# Nanobody mutations against a regulator of ribonuclease activity B domain

The target, from a Pseudomonadota protein containing a regulator of ribonuclease activity B domain: MIIDEKSTSDVLKQYQELGFDLTKPMIIEFFIGGSQKNLQSIESQLISYRQDFQISIEQDEFGEMWTCYCSVNIVPSLENILAIETTLFGIAQKNDCNYEGFGSYGN

The starting nanobody (VHH): QLQLVESGGGLVQAGGSLRLSCTASGSTPFMGWFRQGPGKEREFVASISLRTGSTYYVDSVKGRFTISRDNAKNTLYLQMNSLKSEDTAVYYCAAWRFEGGEINVHWGKGTRVTVSS

Modelled complex:
Amino acid sequence: MIIDEKSTSDVLKQYQELGFDLTKPMIIEFFIGGSQKNLQSIESQLISYRQDFQISIEQDEFGEMWTCYCSVNIVPSLENILAIETTLFGIAQKNDCNYEGFGSYGN
Amino acid sequence: QLQLVESGGGLVQAGGSLRLSCTASGSTPFMGWFRQGPGKEREFVASISLRTGSTYYVDSVKGRFTISRDNAKNTLYLQMNSLKSEDTAVYYCAAWRFEGGEINVHWGKGTRVTVSS
Repeated sequence: MIIDEKSTSDVLKQYQELGFDLTKPMIIEFFIGGSQKNLQSIESQLISYRQDFQISIEQDEFGEMWTCYCSVNIVPSLENILAIETTLFGIAQKNDCNYEGFGSYGN
Repeated sequence: QLQLVESGGGLVQAGGSLRLSCTASGSTPFMGWFRQGPGKEREFVASISLRTGSTYYVDSVKGRFTISRDNAKNTLYLQMNSLKSEDTAVYYCAAWRFEGGEINVHWGKGTRVTVSS
């Protein structure tokens, strides 16, 4: 996955078109895929980067894939989201993990 | 193709209650309710994460509305209590996921709720 401003902006516009108020904090969840070992090895670095992350490393229903969910309550401006995506992409790449994007539950 | 069918809308007096249902032909990580009142933009009402079970509400409905899901029936509910005239709207069930660098959204047809004074 490649991080670029247009792709992130387009996703945020889609959330706005759904009817979310992007001027208020939303729970944003960022996804990092990898092995359990590799995801566990970056957990302290993720917390050091943002102490307000809620982090959960979970195996999928079929026991085949592992995902690290990094959740934060943040105003989802393009600048805020892109900064986090860029940092998480860099951490993932250095540690044989894959940054997989973000999603939201709403306000 | 994911299909969503809402039911439970109707006419109710202020202070009353209604329960909306949305039956889904499949599941997504995110499901929720949106509404569009007369002359207004569509707005978020409530959502639930199928992964965690966590629920989220717009401030104007907190304490009055409850979202829930019956996993066995693949059905999403919105219990609406203490209804106010400003809750009058068409209510839409929605399901969405982030995939391939974009959000994919499925909408129901809507169910109308009218709150009379």

Residues are numbered sequentially along each chain, without an antibody numbering scheme. The site on the target spans helical residues (including V11, Q14, Y15 and L18), strand residues (including I27, E29, F31, E58, Y69, F102 and G103) and loops (G19, F20 and S104 to N107). The nanobody meets it with its three binding loops, CDR1 to CDR3, and part of its framework.

All structures and outcomes here are computed, and none is measured in a laboratory. Each mutant is built from and compared with the baseline, the best design so far.

## V105W

Problem: What happens when the binder's V105, late in CDR3, becomes tryptophan?

Solution: Predicted affinity falls. Valine rests against target L18, whereas the mutant cannot be placed reliably on the target. The large indole ring may not fit beside this helix.

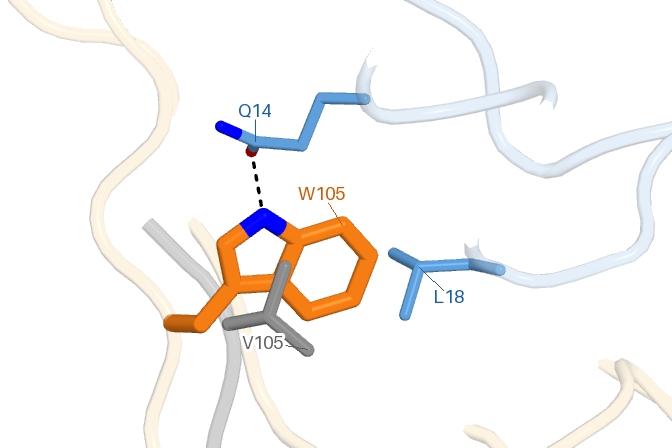
V105W near target Q14 and L18, with the old side chain in gray, the new one in orange and target residues in blue. Throughout, dashed lines are the polar contacts of just the one model drawn; the discussion ignores those that don't recur across predictions.

## S49Y

Problem: How does the binder fare with tyrosine in place of S49 in CDR2?

Solution: The modelled interaction is about as strong as before, so serine stays. Tyrosine keeps the contact with target Y105 and adds packing and a hydrogen bond with target E29. Elsewhere, binder S54 and F98 gain contacts, while binder R42 and F44 lose hydrogen bonds to the target backbone at E17 to G19. These changes may cancel out.

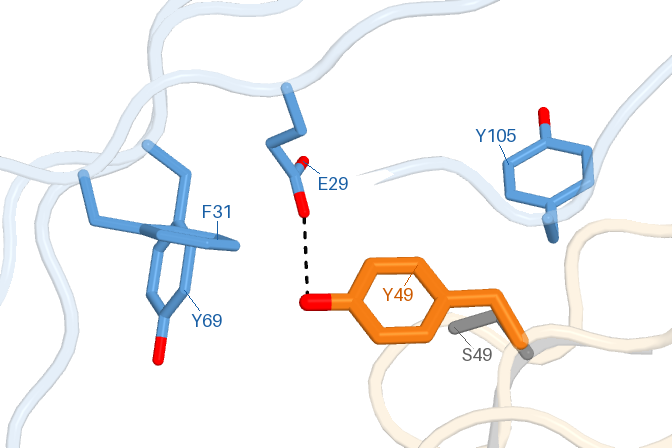
S49Y beside target E29, F31, Y69 and Y105.

## F30N

Problem: The binder's F30, in CDR1, becomes asparagine. What is the effect?

Solution: The mutation is expected to hurt. Phenylalanine lies against target Y105, and with asparagine no dependable binding arrangement emerges. A short polar amide is probably a poor substitute for a ring next to this aromatic target residue.

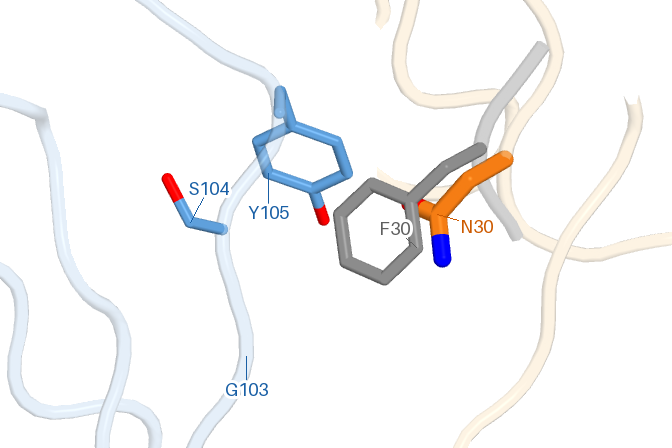
F30N with target G103, S104 and Y105.

## R51S

Problem: What follows from replacing R51, in the binder's CDR2, with serine?

Solution: The modelled interaction gets weaker. Arginine forms salt bridges with target E29 and E58, touches target Y69 and hydrogen-bonds to target Y105. The mutant's placement is uncertain, but serine has neither the charge nor the length that seems to suit this acidic patch.

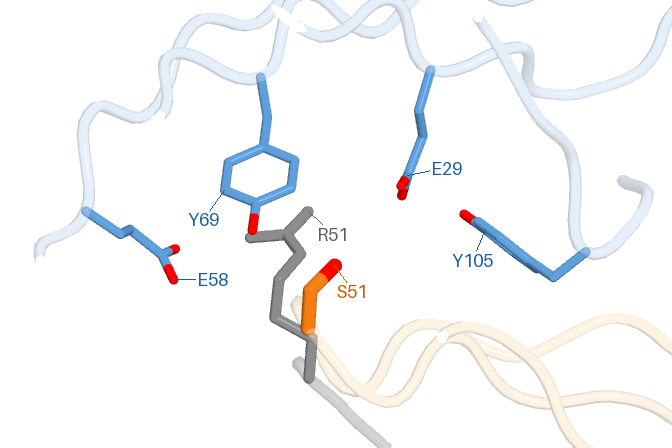
R51S with target E29, E58, Y69 and Y105.

## I103H

Problem: How does histidine compare with I103 in the binder's CDR3?

Solution: It brings a predicted loss. Isoleucine nestles against target Q14, Y15 and L18, and its backbone hydrogen-bonds to that glutamine. The mutant yields no trustworthy complex. A flat, polar ring may match this helical surface less well than a branched hydrocarbon.

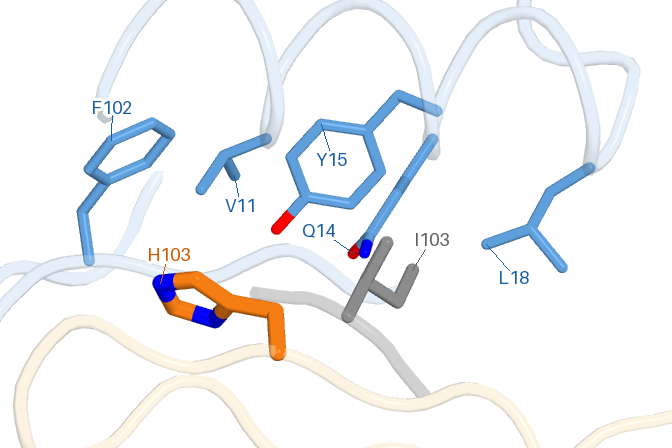
I103H among target V11, Q14, Y15, L18 and F102.

## R51I and I103L

Problem: What if the binder takes isoleucine at 51 and leucine at 103 together?

Solution: Predicted affinity falls, and the baseline stands. R51I removes the charge that pairs with target E29 and E58, while I103L reshapes the side chain facing the target helix. Lost salt bridges would be consistent with R51S, but the new contacts are unclear and neither mutation is tested alone.

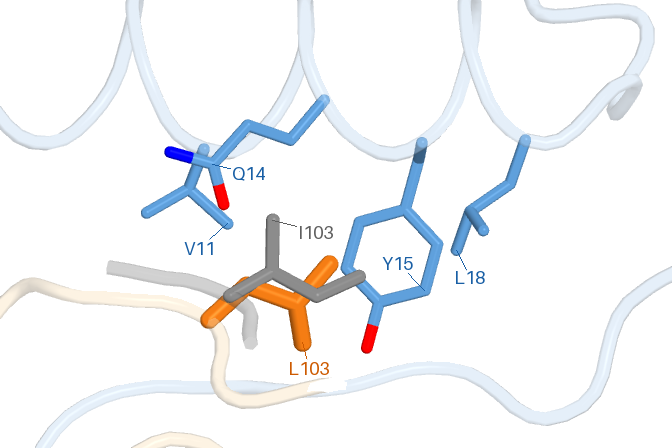
I103L beside target V11, Q14, Y15 and L18.

## F98D

Problem: Aspartate replaces F98 in the binder's CDR3. How does the mutant compare?

Solution: Predicted affinity rises, and F98D joins the baseline. Phenylalanine touches target M1, V11, G101 and F102, whereas aspartate sits against target F102 and G103. Binder W96 gains contact with target L18, and binder R42 loses its hydrogen bonds to the target backbone. A small polar group may settle more easily along this strand, although the contacts alone do not explain the gain.

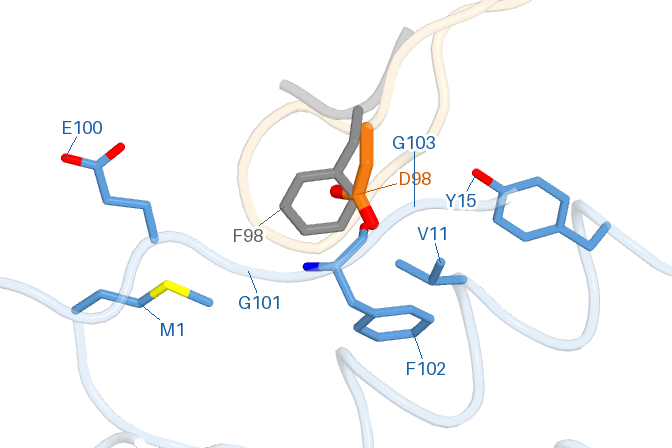
F98D with target M1, V11, Y15 and E100 to G103.

## I103Y

Problem: What does tyrosine do at the binder's position 103?

Solution: The modelled interaction gets much weaker. Isoleucine fits against target Q14 and Y15, but the tyrosine mutant finds no convincing position. Together with I103H, this suggests that the helix accommodates a compact aliphatic group better than a ring with polar atoms.

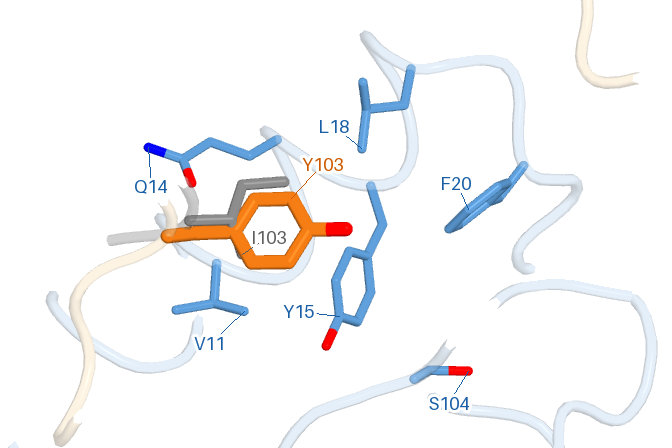
I103Y among target V11, Q14, Y15, L18, F20 and S104.

## F30W and I103V

Problem: The binder's F30 grows to tryptophan while I103 shrinks to valine. What results?

Solution: Predicted affinity is essentially unchanged, and neither mutation is kept. Tryptophan covers target G103, S104 and Y105, as phenylalanine does in this baseline, and also reaches target F31. Valine preserves isoleucine's contacts with target Q14 and Y15. Packing is lost between binder S47 and target Y105, and between binder W96 and target L18. Both mutations look tolerable, though opposing effects could be hidden.

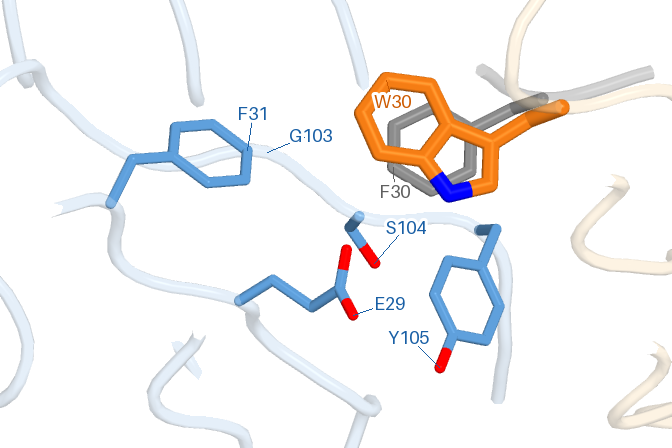
F30W with target E29, F31 and G103 to Y105.

## W96R

Problem: What is the effect of arginine in place of W96 in the binder's CDR3?

Solution: It causes a large predicted loss. Tryptophan spans target Y15, L18, F20 and Y105 and hydrogen-bonds to the backbone of target S104. No reliable complex is found with arginine, probably because a flexible, charged side chain cannot replace a broad ring in such hydrophobic surroundings.

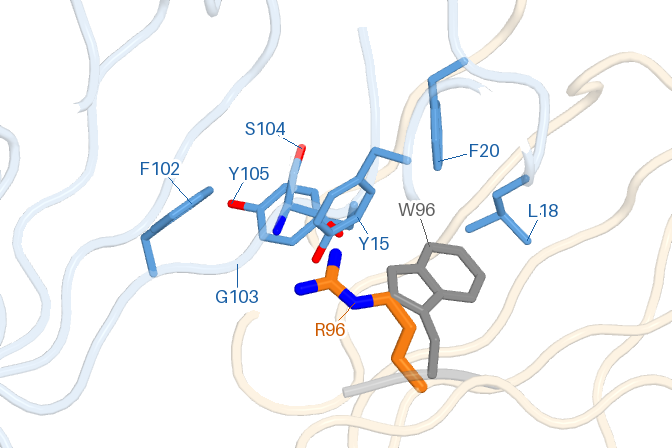
W96R, overlaid on the baseline's pose, among target Y15, L18, F20 and F102 to Y105.

## F30Y

Problem: A hydroxyl turns the binder's F30 into tyrosine. How does this mutant fare?

Solution: The modelled interaction gets much stronger, so F30Y is carried forward with F98D. The ring still lies along target G103, S104 and Y105, and the residue now hydrogen-bonds to target E29 and the backbone of target S104. Binder F34 loses contact with target F20. The gain plausibly comes from adding polar bonds while keeping the aromatic packing, a combination that asparagine cannot offer.

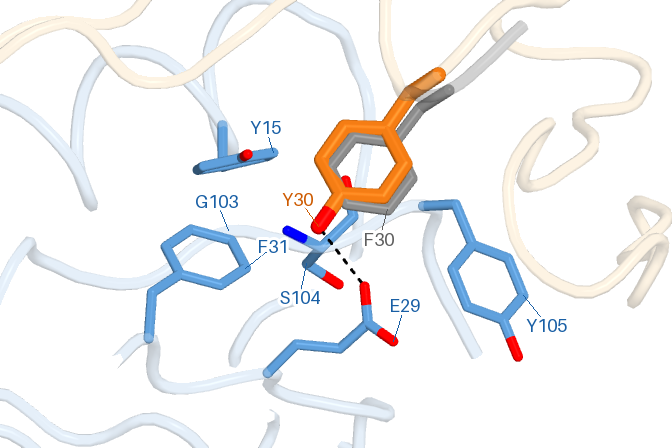
F30Y with target Y15, E29, F31 and G103 to Y105.

## S49N and Y56T

Problem: In and beside the binder's CDR2, S49 becomes asparagine and Y56 becomes threonine. What changes?

Solution: The pair is expected to help, and both enter the baseline. Asparagine keeps the contact with target Y105 and adds a hydrogen bond to target E29. At binder position 56, tyrosine touches target G106 and N107, whereas threonine touches target Y105 and N107. Neither mutation can be credited alone. S49Y also bonds to target E29 without a predicted gain, so that bond is no guarantee.

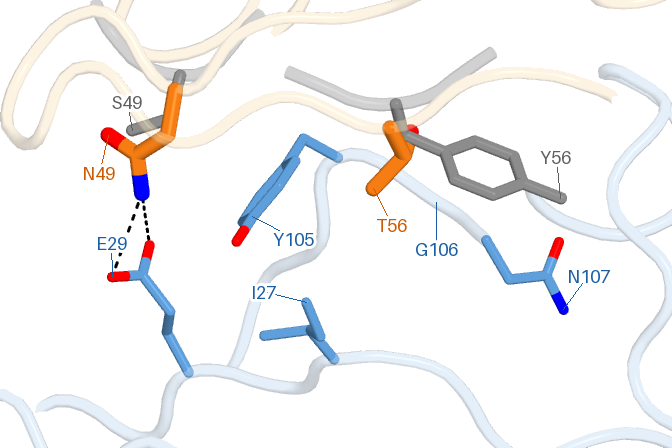
Y56T and S49N with target I27, E29 and Y105 to N107.

## Y30T and R51F

Problem: How does the binder respond to threonine at 30 combined with phenylalanine at 51?

Solution: Predicted affinity falls sharply. In the baseline, binder Y30 lines target G103 to Y105 and bonds to target E29, while binder R51 pairs with target E29 and E58. The mutant's binding geometry is unresolved. Losing either the tyrosine or the positive charge could be costly, and their shares cannot be separated.

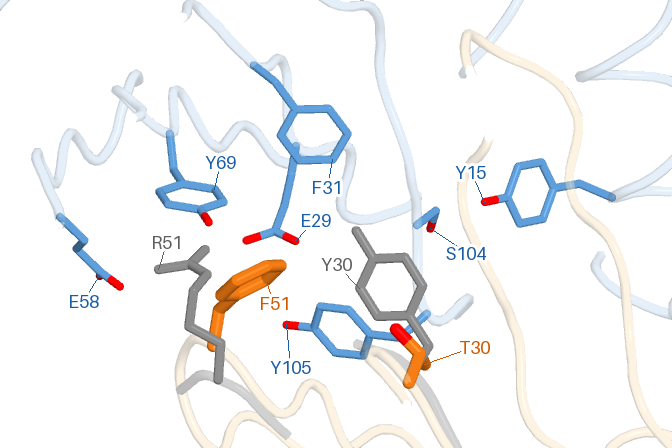
R51F and Y30T, overlaid on the baseline's pose, with target residues including E29, E58, Y69 and Y105.

## S47I

Problem: What happens when the binder's S47, at the approach to CDR2, becomes isoleucine?

Solution: This is expected to hurt a great deal. Serine touches target Y105 and hydrogen-bonds to its backbone. Isoleucine contacts target F20 and Y105 but loses that bond. Meanwhile, binder W96 loses contact with both of those residues, and binder T56 with target Y105. The bulkier side chain appears to sacrifice a polar anchor and disturb its neighbours.

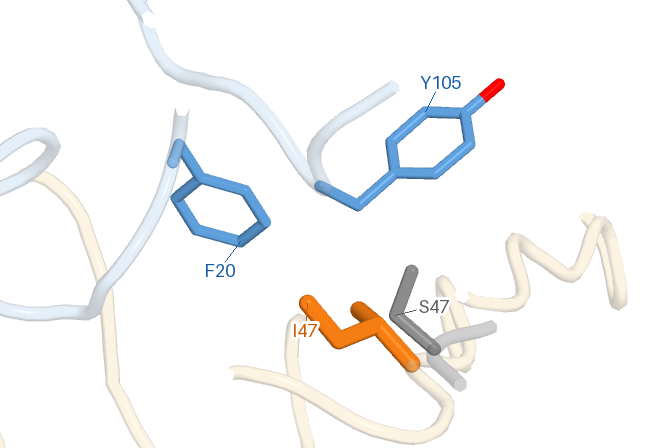
S47I beside target F20 and Y105.

## S54V

Problem: How does valine compare with S54 in the binder's CDR2?

Solution: Predicted affinity holds about level, and serine remains. Either side chain touches target Y105, and the only contact lost is between binder W96 and target L18. Serine makes no hydrogen bond to the target here, which may be why its hydroxyl is dispensable.

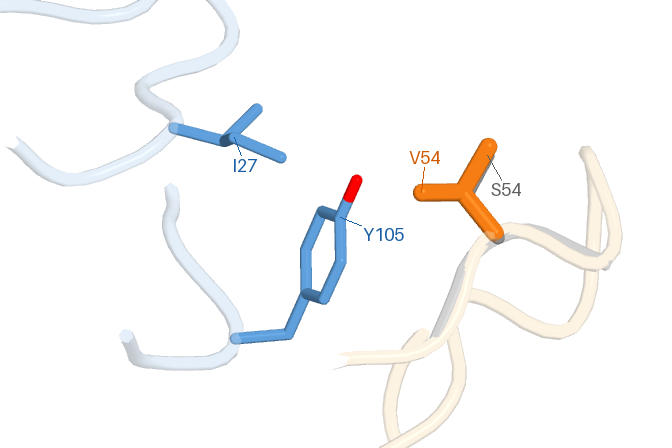
S54V beside target I27 and Y105.

## R51N

Problem: What does asparagine do in place of the binder's R51?

Solution: The result is a large predicted loss. The salt bridges to target E29 and E58 disappear, and asparagine only grazes target Y69. Binder T56 also loses contact with target N107. Binder R42 and F44 regain hydrogen bonds to the target backbone, but these do not compensate. As with serine, polarity without reach or positive charge seems insufficient.

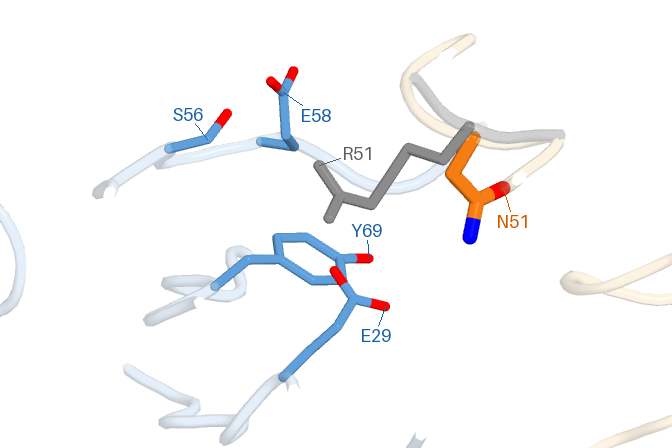
R51N with target E29, S56, E58 and Y69.

## The resulting design

The best design combines F30Y, S49N, Y56T and F98D. Its modelled interaction is far stronger than that of the starting nanobody, and its interface is predicted with confidence.

Its sequence: QLQLVESGGGLVQAGGSLRLSCTASGSTPYMGWFRQGPGKEREFVASINLRTGSTTYVDSVKGRFTISRDNAKNTLYLQMNSLKSEDTAVYYCAAWRDEGGEINVHWGKGTRVTVSS

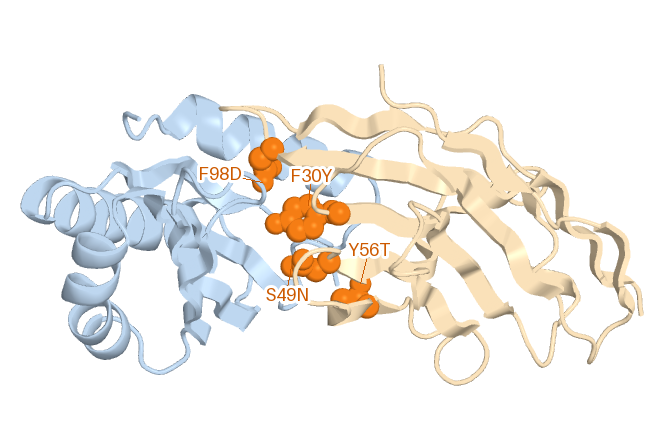
The whole final complex, with the target in pale blue, the binder in pale orange and side chains that differ from the start as orange spheres.

## What this target wants from a binder

The predictions favor a binder that complements the target's acidic E29 and E58 while surrounding its Y105. Arginine at binder position 51 supplies reach and positive charge, and every mutant that replaces it shows a predicted loss. Tyrosine is favored at 30, where it combines ring packing with a hydrogen bond to target E29. Binder N49 and T56 are favored as a pair, and a small serine at 47 bonds to the backbone of target Y105.

Toward the target helix, the predictions favor tryptophan at binder position 96, bridging target L18, F20 and Y105, with compact aliphatic side chains at 103 and 105. Binder F34, F44 and W107 add hydrophobic contacts, though they are not varied here. At binder position 98, aspartate is preferred to phenylalanine, and in the final model it hydrogen-bonds to target Y15 and the backbone of target G103.

The binder changes expected to hurt are a neutral residue at 51, a small polar one at 30, arginine at 96, isoleucine at 47, histidine or tyrosine at 103, and tryptophan at 105. Position 54 is more forgiving, accepting serine or valine. Overall, the predictions favor adding well-placed hydrogen bonds while preserving the central aromatic packing and the salt bridges.